Interface mutations in a minibinder designed against a Bacteroidales site-specific integrase

The target is a site-specific integrase from Bacteroidales, possibly a single domain of it.

Target sequence: MNNELKVSFYIKREKSVTNACGIYPVIGKIIVGGTLAQFSSKLKVDERLWDVKSGRATGKSRQAVELNRAINRINLAIHASYKDILKRTGKVTAVEVKNAFQGVATAQTTVIALFEEMMRDFKARTGIDRAESTYKQYEVLHDQLKDFLKIQYHASDIPFTELDLPFIESLDFYFRVRRKMKARTVKSRLVLFNKVVLLG

Starting binder sequence: SEAKKIAKEFKEDLEDYEDPSTAVQLFILKMLVQPNIKELYKLAKEVVSKSSKFSKKEKKEIEEMLKEALKKKLQ

Predicted complex (target, then binder):
Amino acid sequence: MNNELKVSFYIKREKSVTNACGIYPVIGKIIVGGTLAQFSSKLKVDERLWDVKSGRATGKSRQAVELNRAINRINLAIHASYKDILKRTGKVTAVEVKNAFQGVATAQTTVIALFEEMMRDFKARTGIDRAESTYKQYEVLHDQLKDFLKIQYHASDIPFTELDLPFIESLDFYFRVRRKMKARTVKSRLVLFNKVVLLG
Amino acid sequence: SEAKKIAKEFKEDLEDYEDPSTAVQLFILKMLVQPNIKELYKLAKEVVSKSSKFSKKEKKEIEEMLKEALKKKLQ
């Protein structure tokens, strides 16, 4: 049995509340020799765009192009994890590759990056099921949070794994003392920041 | 314990803050970054129930906020 890596993607067609409209989750499959592991890519696709043979979306639409770029990035990360493990130990299983890939992805998840992604999704939904006034409040929080990170942490972003009690206490001090914000304004910022923390 | 220390600080903040509802929101954030969230939830319910700063209606609302934060973190 060799250590050859095969990576493929497929859609999961099980009926659910979220899948009622022909949009299905994309599942990744990792095969290393005789071992197999599966994982959620966190991506969804319209089944009419999906090509089973290639494991990719078809066409030149923005949805298809963006989906395929995301799948390709995942594929490259899996290959990188595979190579690293194989180099270090001389053998590798599909579960080891999956765990390493997911561990790297989790460790690289940062607050500002994910917040900006959420803000783009939120903005796209304003005028549909999200209020523009709430989006503007997120913009203010985003700017203030970046300023806080620069002043207190000398950084443009921070991993979710580094959010701790000292971080929260320093942020509260920043709002109250450095920004001289009144209690009700601080509360409003903390309510929105709670939602950002939950992204992680 | 860390949970008892955080809960004690929450109780003090409720008495010291000009706006106690801001102290509640700050505590929720502290709860979300802690591994011992279930113990913190139980302690916080007790702190809120004994507080003189909130009406019965407000206490019920705060307890629902704490419960929702716990559910989202565990899910």

Nothing here is measured: the structures are predicted, and each mutation's effect is deduced from a computed score for the interface.

Candidate 1 changes L to N at position 32, in helix 2 of the binder, and is inferior to the starting design by the score. L32 rests against target L198, whereas the asparagine variant cannot be placed reliably on the target. A polar amide probably suits this nonpolar surface poorly, and the leucine is kept.

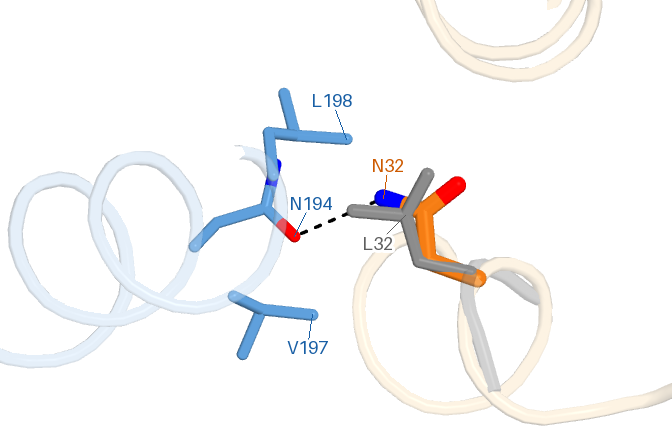
L to N at binder position 32, with the old side chain in gray, the new one in orange and target N194, V197 and L198 in blue. These views use one predicted model apiece and draw its polar contacts as dashes; some don't hold up in repeat predictions, and the text doesn't count them.

Candidate 2, L to F at position 26 in helix 2, is expected to reduce affinity relative to the starting design. L26 contacts target D172 and L190, and phenylalanine additionally reaches I168 and E169. The wider contact does not help, perhaps because the ring crowds a site bordered by acidic groups. L26 stays.

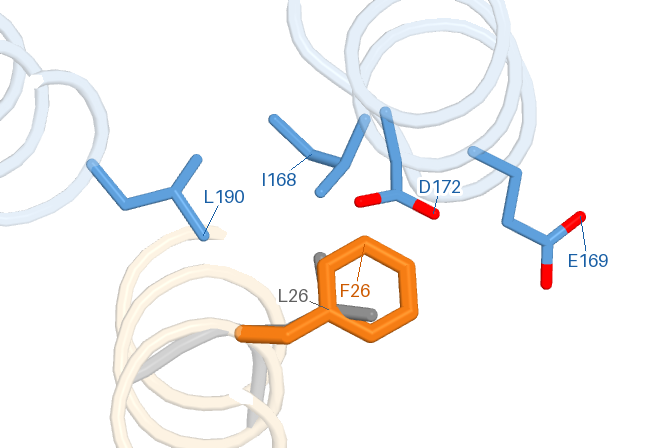
L to F at binder position 26, beside target I168, E169, D172 and L190.

Candidate 3 carries V to I at position 33 in helix 2 and is superior by the score. Valine touches target L163, D164 and I168, while isoleucine touches D164, L165 and I168. Binder L32 also gains target N194, and binder Q34 loses L165. The extra carbon may fill this largely hydrophobic patch more completely. This becomes the best design so far.

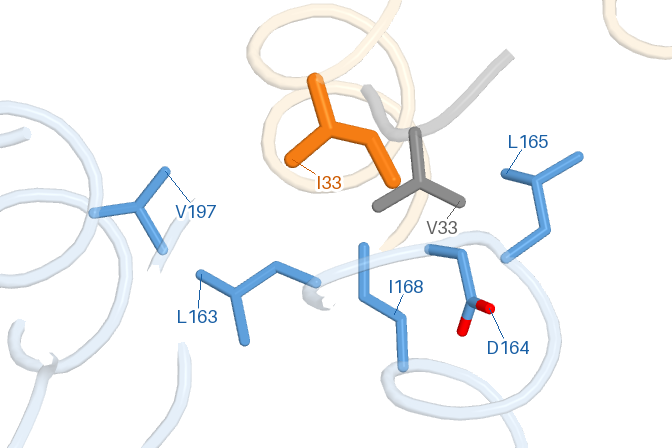
V to I at binder position 33, among target L163, D164, L165, I168 and V197.

In candidate 4, S to E at position 21 in helix 2 leaves predicted affinity about unchanged. Both residues lie against target K187, serine forming a hydrogen bond and glutamate a salt bridge. One polar interaction apparently substitutes for the other with no net benefit, and S21 is retained.

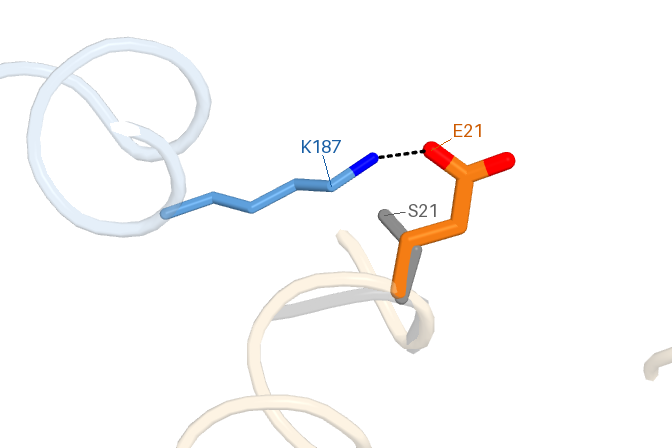
S to E at binder position 21, next to target K187.

Candidate 5 combines T to S at position 22 with L to A at position 32, both in helix 2, and scores about level with the best design so far. The hydrogen bond from residue 22 moves from the backbone of target A183 to R176. Alanine only grazes target N194, V197 and L198, and binder S21 loses its hydrogen bond to K187 as binder K72 loses contact with L198. Unless the two mutations offset each other, position 32 tolerates a small nonpolar residue. Neither is adopted.

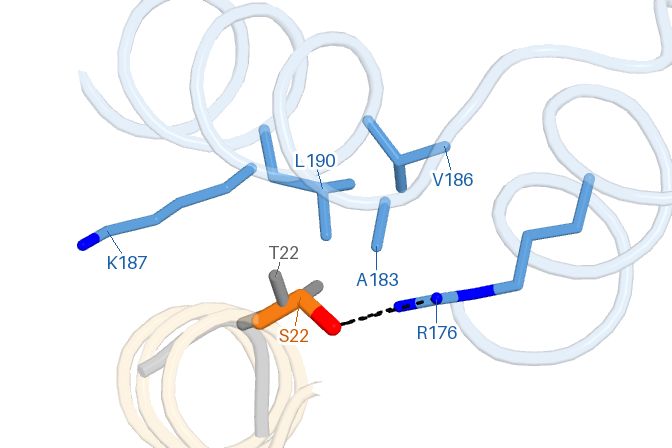
T to S at binder position 22, with target R176, A183, V186, K187 and L190.

Candidate 6 pairs Q to M at position 25 in helix 2 with K to M at position 73 in helix 4. It is inferior by the score and is discarded. M25 keeps the contacts with target L190 and V191 and adds K187, while binder T22 gains V186. K73 brushes target L198, but M73 has no consistent partner. Both mutations remove a polar group, and the cost cannot be assigned to either alone.

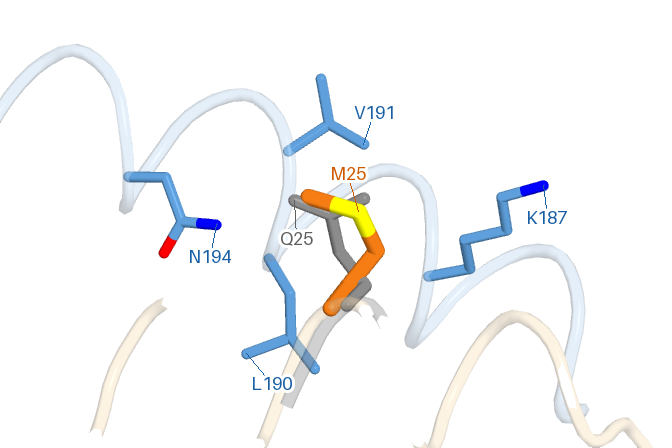
Q to M at binder position 25, facing target K187, L190, V191 and N194.

Candidate 7 introduces L to I at position 26 and is expected to reduce affinity. In the best design so far, L26 meets target I168, D172 and L190. Isoleucine loses I168, and binder L32 loses target N194. Together with the phenylalanine result, this suggests that the site selects for shape as well as hydrophobicity, and leucine remains.

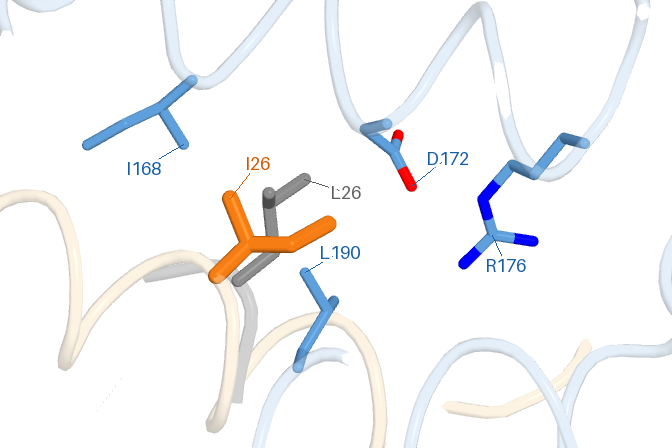
L to I at binder position 26, near target I168, D172, R176 and L190.

Candidate 8, Y to Q at position 17 in the loop before helix 2, is expected to enhance affinity. Tyrosine lies against target R176, whereas glutamine forms a hydrogen bond with it, and binder T22 gains contact with target V186. An amide oxygen is a good acceptor for arginine, which plausibly explains the gain. Q17 is carried forward.

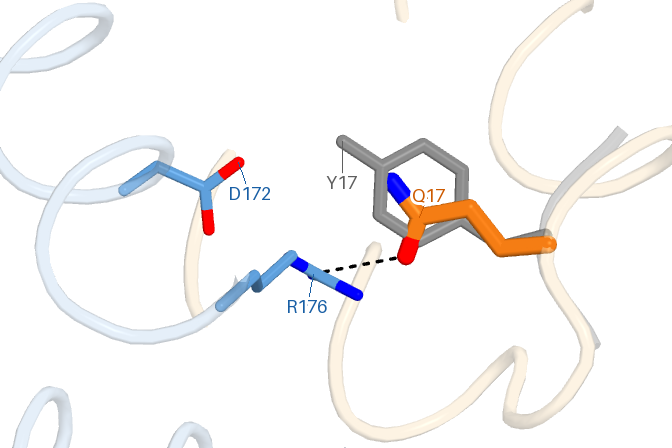
Y to Q at binder position 17, alongside target D172 and R176.

With S to Y at position 21, candidate 9 is comparable by the score to the best design so far. Tyrosine gives up the hydrogen bond to target K187 and only skims that residue, and binder D19 loses target A183. These contacts seem to contribute little. The mutation is not kept.

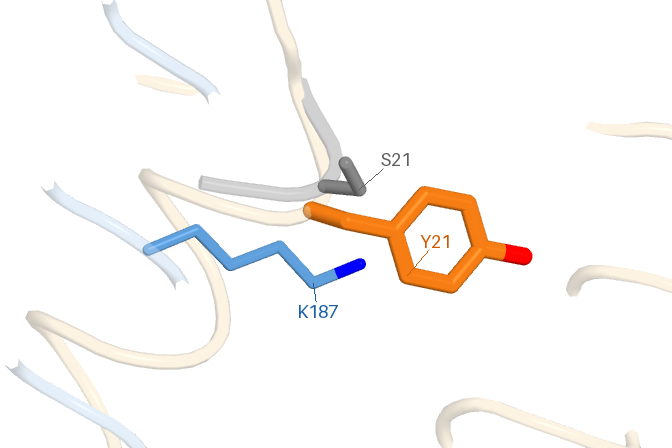
S to Y at binder position 21 near target K187, with the old binder superimposed on the new pose.

Candidate 10 changes L to A at position 29 in helix 2 and K to L at position 72 in helix 4, and is superior by the score. L29 contacts target I168, F193, N194 and V197, of which alanine keeps the first two. Binder Q25 now makes two hydrogen bonds with N194, one involving backbone. L72 touches target L198 as lysine did, binder K73 joins it there, and binder S21 loses its hydrogen bond to K187. Alanine may let helix 2 settle closer, and leucine may better match the nonpolar L198, but their effects are not separated. Both mutations are carried forward.

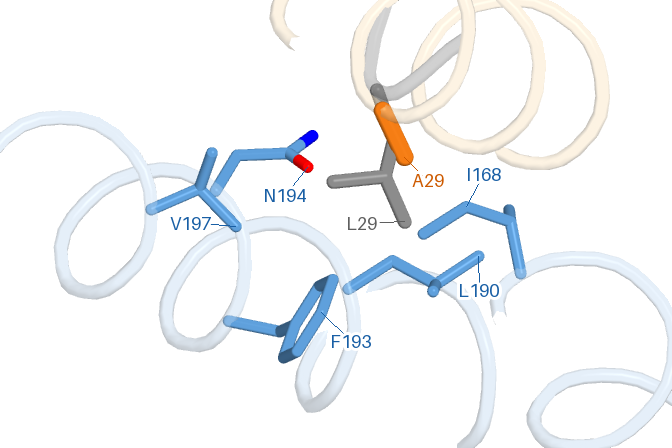
L to A at binder position 29, opposite target I168, L190, F193, N194 and V197.

In candidate 11, I to K at position 33 is expected to reduce affinity sharply. Isoleucine nestles among target L163, D164, L165 and I168, and with lysine no dependable binding arrangement emerges. The cost of burying a charge among these hydrophobic side chains probably outweighs any attraction to D164. I33 is retained.

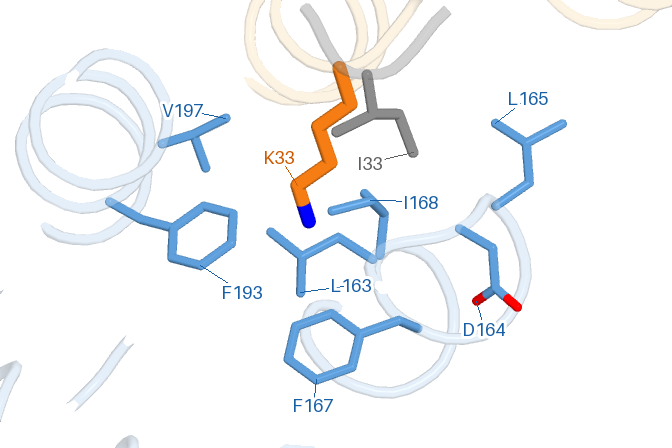
I to K at binder position 33, overlaid on the earlier design's pose, with target residues including L163, D164, L165 and I168.

Candidate 12 has L to V at position 72 and is inferior by the score, so L72 stays. Both side chains touch target L198, and the contacts alone do not explain the difference. Valine is shorter and less favorable in helices, either of which could contribute.

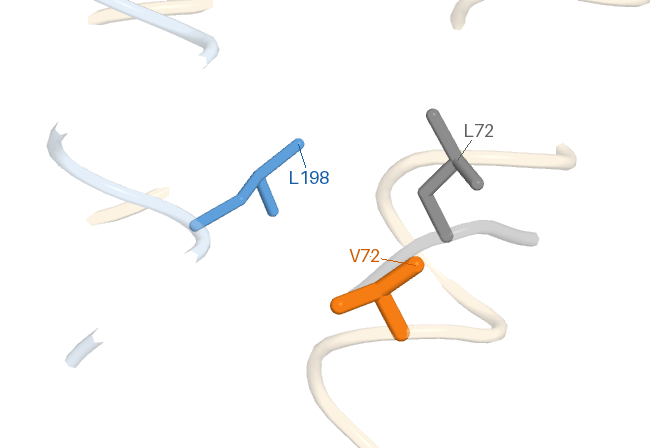
L to V at binder position 72, beside target L198.

Candidate 13, L to E at position 32, is far inferior by the score and is dropped. Leucine covers target N194, V197 and L198, whereas the glutamate variant has no reliably predicted placement. Alanine is tolerated here in a double mutant but asparagine and glutamate are not, suggesting that polarity matters more than lost bulk.

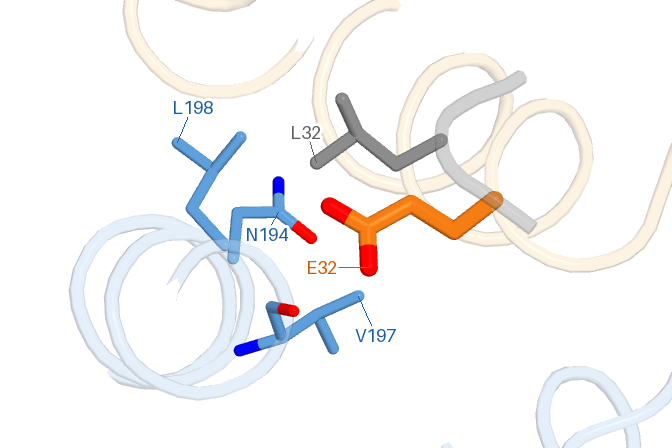
L to E at binder position 32, overlaid on the earlier design's pose, with target N194, V197 and L198.

Candidate 14 combines E to R at position 2 in helix 1 with A to L at position 29, and a large reduction in affinity is expected. E2 touches target L165, while arginine makes no stable contact. The restored L29 regains target N194 and V197, but binder Q25 loses both hydrogen bonds to N194 and binder K73 leaves L198. This mirrors candidate 10 and suggests that leucine obstructs the Q25 interaction, although arginine may share the blame. Neither mutation is kept.

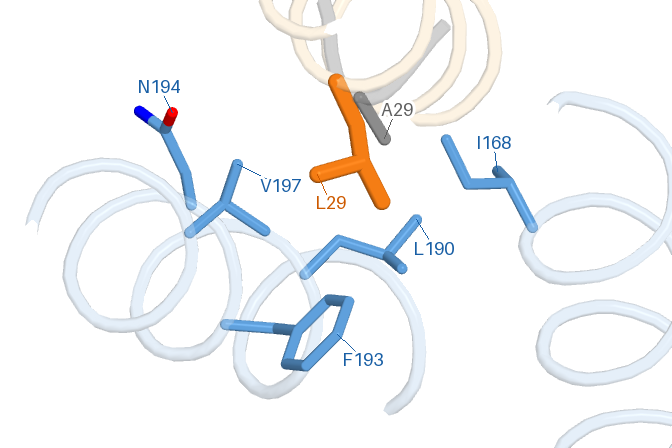
A to L at binder position 29, with target I168, L190, F193, N194 and V197.

Candidate 15 changes E to W at position 2, with little expected effect on affinity. Tryptophan loses the contact with target L165 and finds no lasting replacement. That contact thus appears dispensable, which points toward position 29 in the preceding candidate without excluding an effect of arginine's charge. E2 remains.

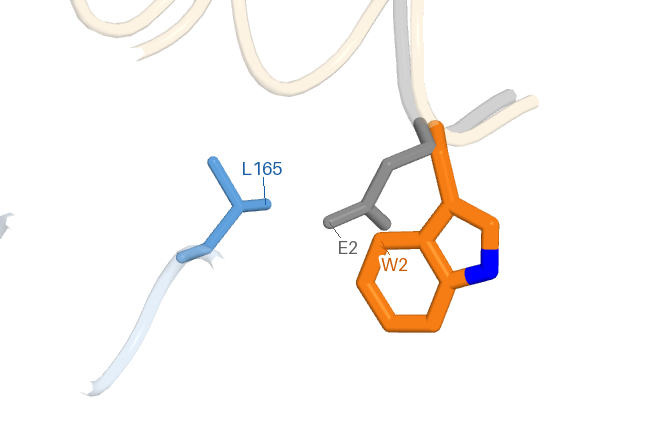
E to W at binder position 2, near target L165.

For candidate 16, I to W at position 6 in helix 1, the score is inferior to that of the best design so far. Either residue contacts target L165. With tryptophan, binder Q34 gains L165, but binder E2 loses it and binder K73 loses L198. The bulky ring may shift how the binder sits, and I6 is kept.

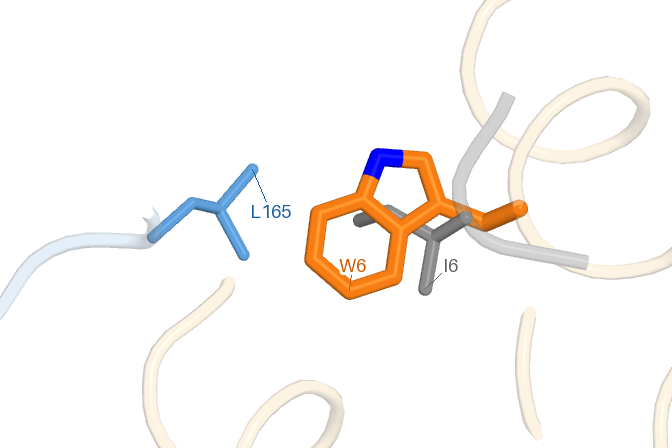
I to W at binder position 6, against target L165.

Candidate 17 introduces S to M at position 21, is expected to enhance affinity, and is adopted. Serine rests on target K187, which methionine contacts only lightly. Binder Q34 gains target L165, while binder I33 loses I168. These contacts do not readily explain the gain, though methionine's preference for helices might help.

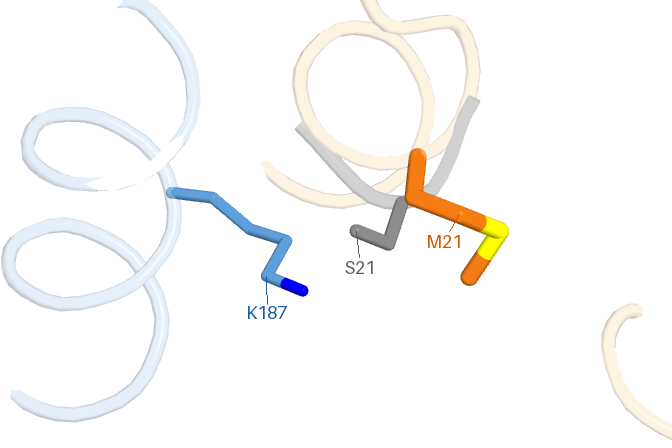
S to M at binder position 21 near target K187, with the old binder superimposed on the new pose.

Candidate 17 is the best design overall. It carries Q17, M21, A29, I33 and L72, is far superior to the starting design by the score, and has a confidently predicted interface.

Final binder sequence: SEAKKIAKEFKEDLEDQEDPMTAVQLFIAKMLIQPNIKELYKLAKEVVSKSSKFSKKEKKEIEEMLKEALKLKLQ

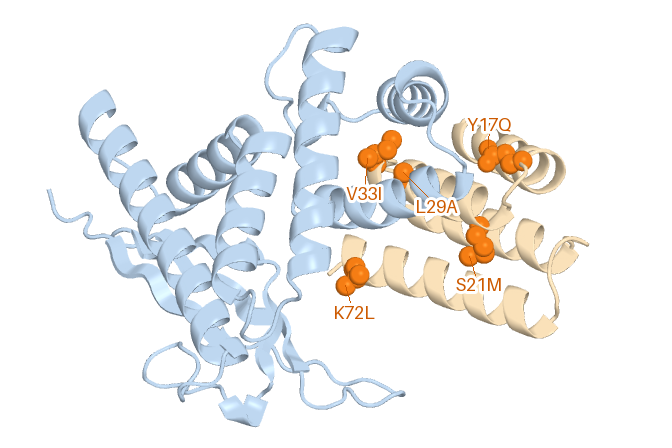
The final complex, with the target in pale blue, the binder in pale orange and side chains that differ from the start as orange spheres.

The predictions favor a binder whose helix 2 lays well-fitted nonpolar side chains along the target's helical surface. These are leucine at position 26 against target D172 and L190, a nonpolar residue at 32 against V197 and L198, and isoleucine at 33 against L163 to L165. On the flanks, binder I6 covers target L165 and binder L72 meets L198. Alanine appears preferable at position 29, although it is tested only alongside other mutations.

The favored polar contacts are hydrogen bonds from binder Q17 to target R176 and from binder Q25 to target N194, accompanied by one from binder T22 to the backbone of target A183. Position 21 accepts varied side chains, with methionine scoring best. The predictions argue against asparagine or glutamate at 32, lysine at 33, large aromatic rings at 6 and 26, and beta-branched replacements for leucine at 26 and 72.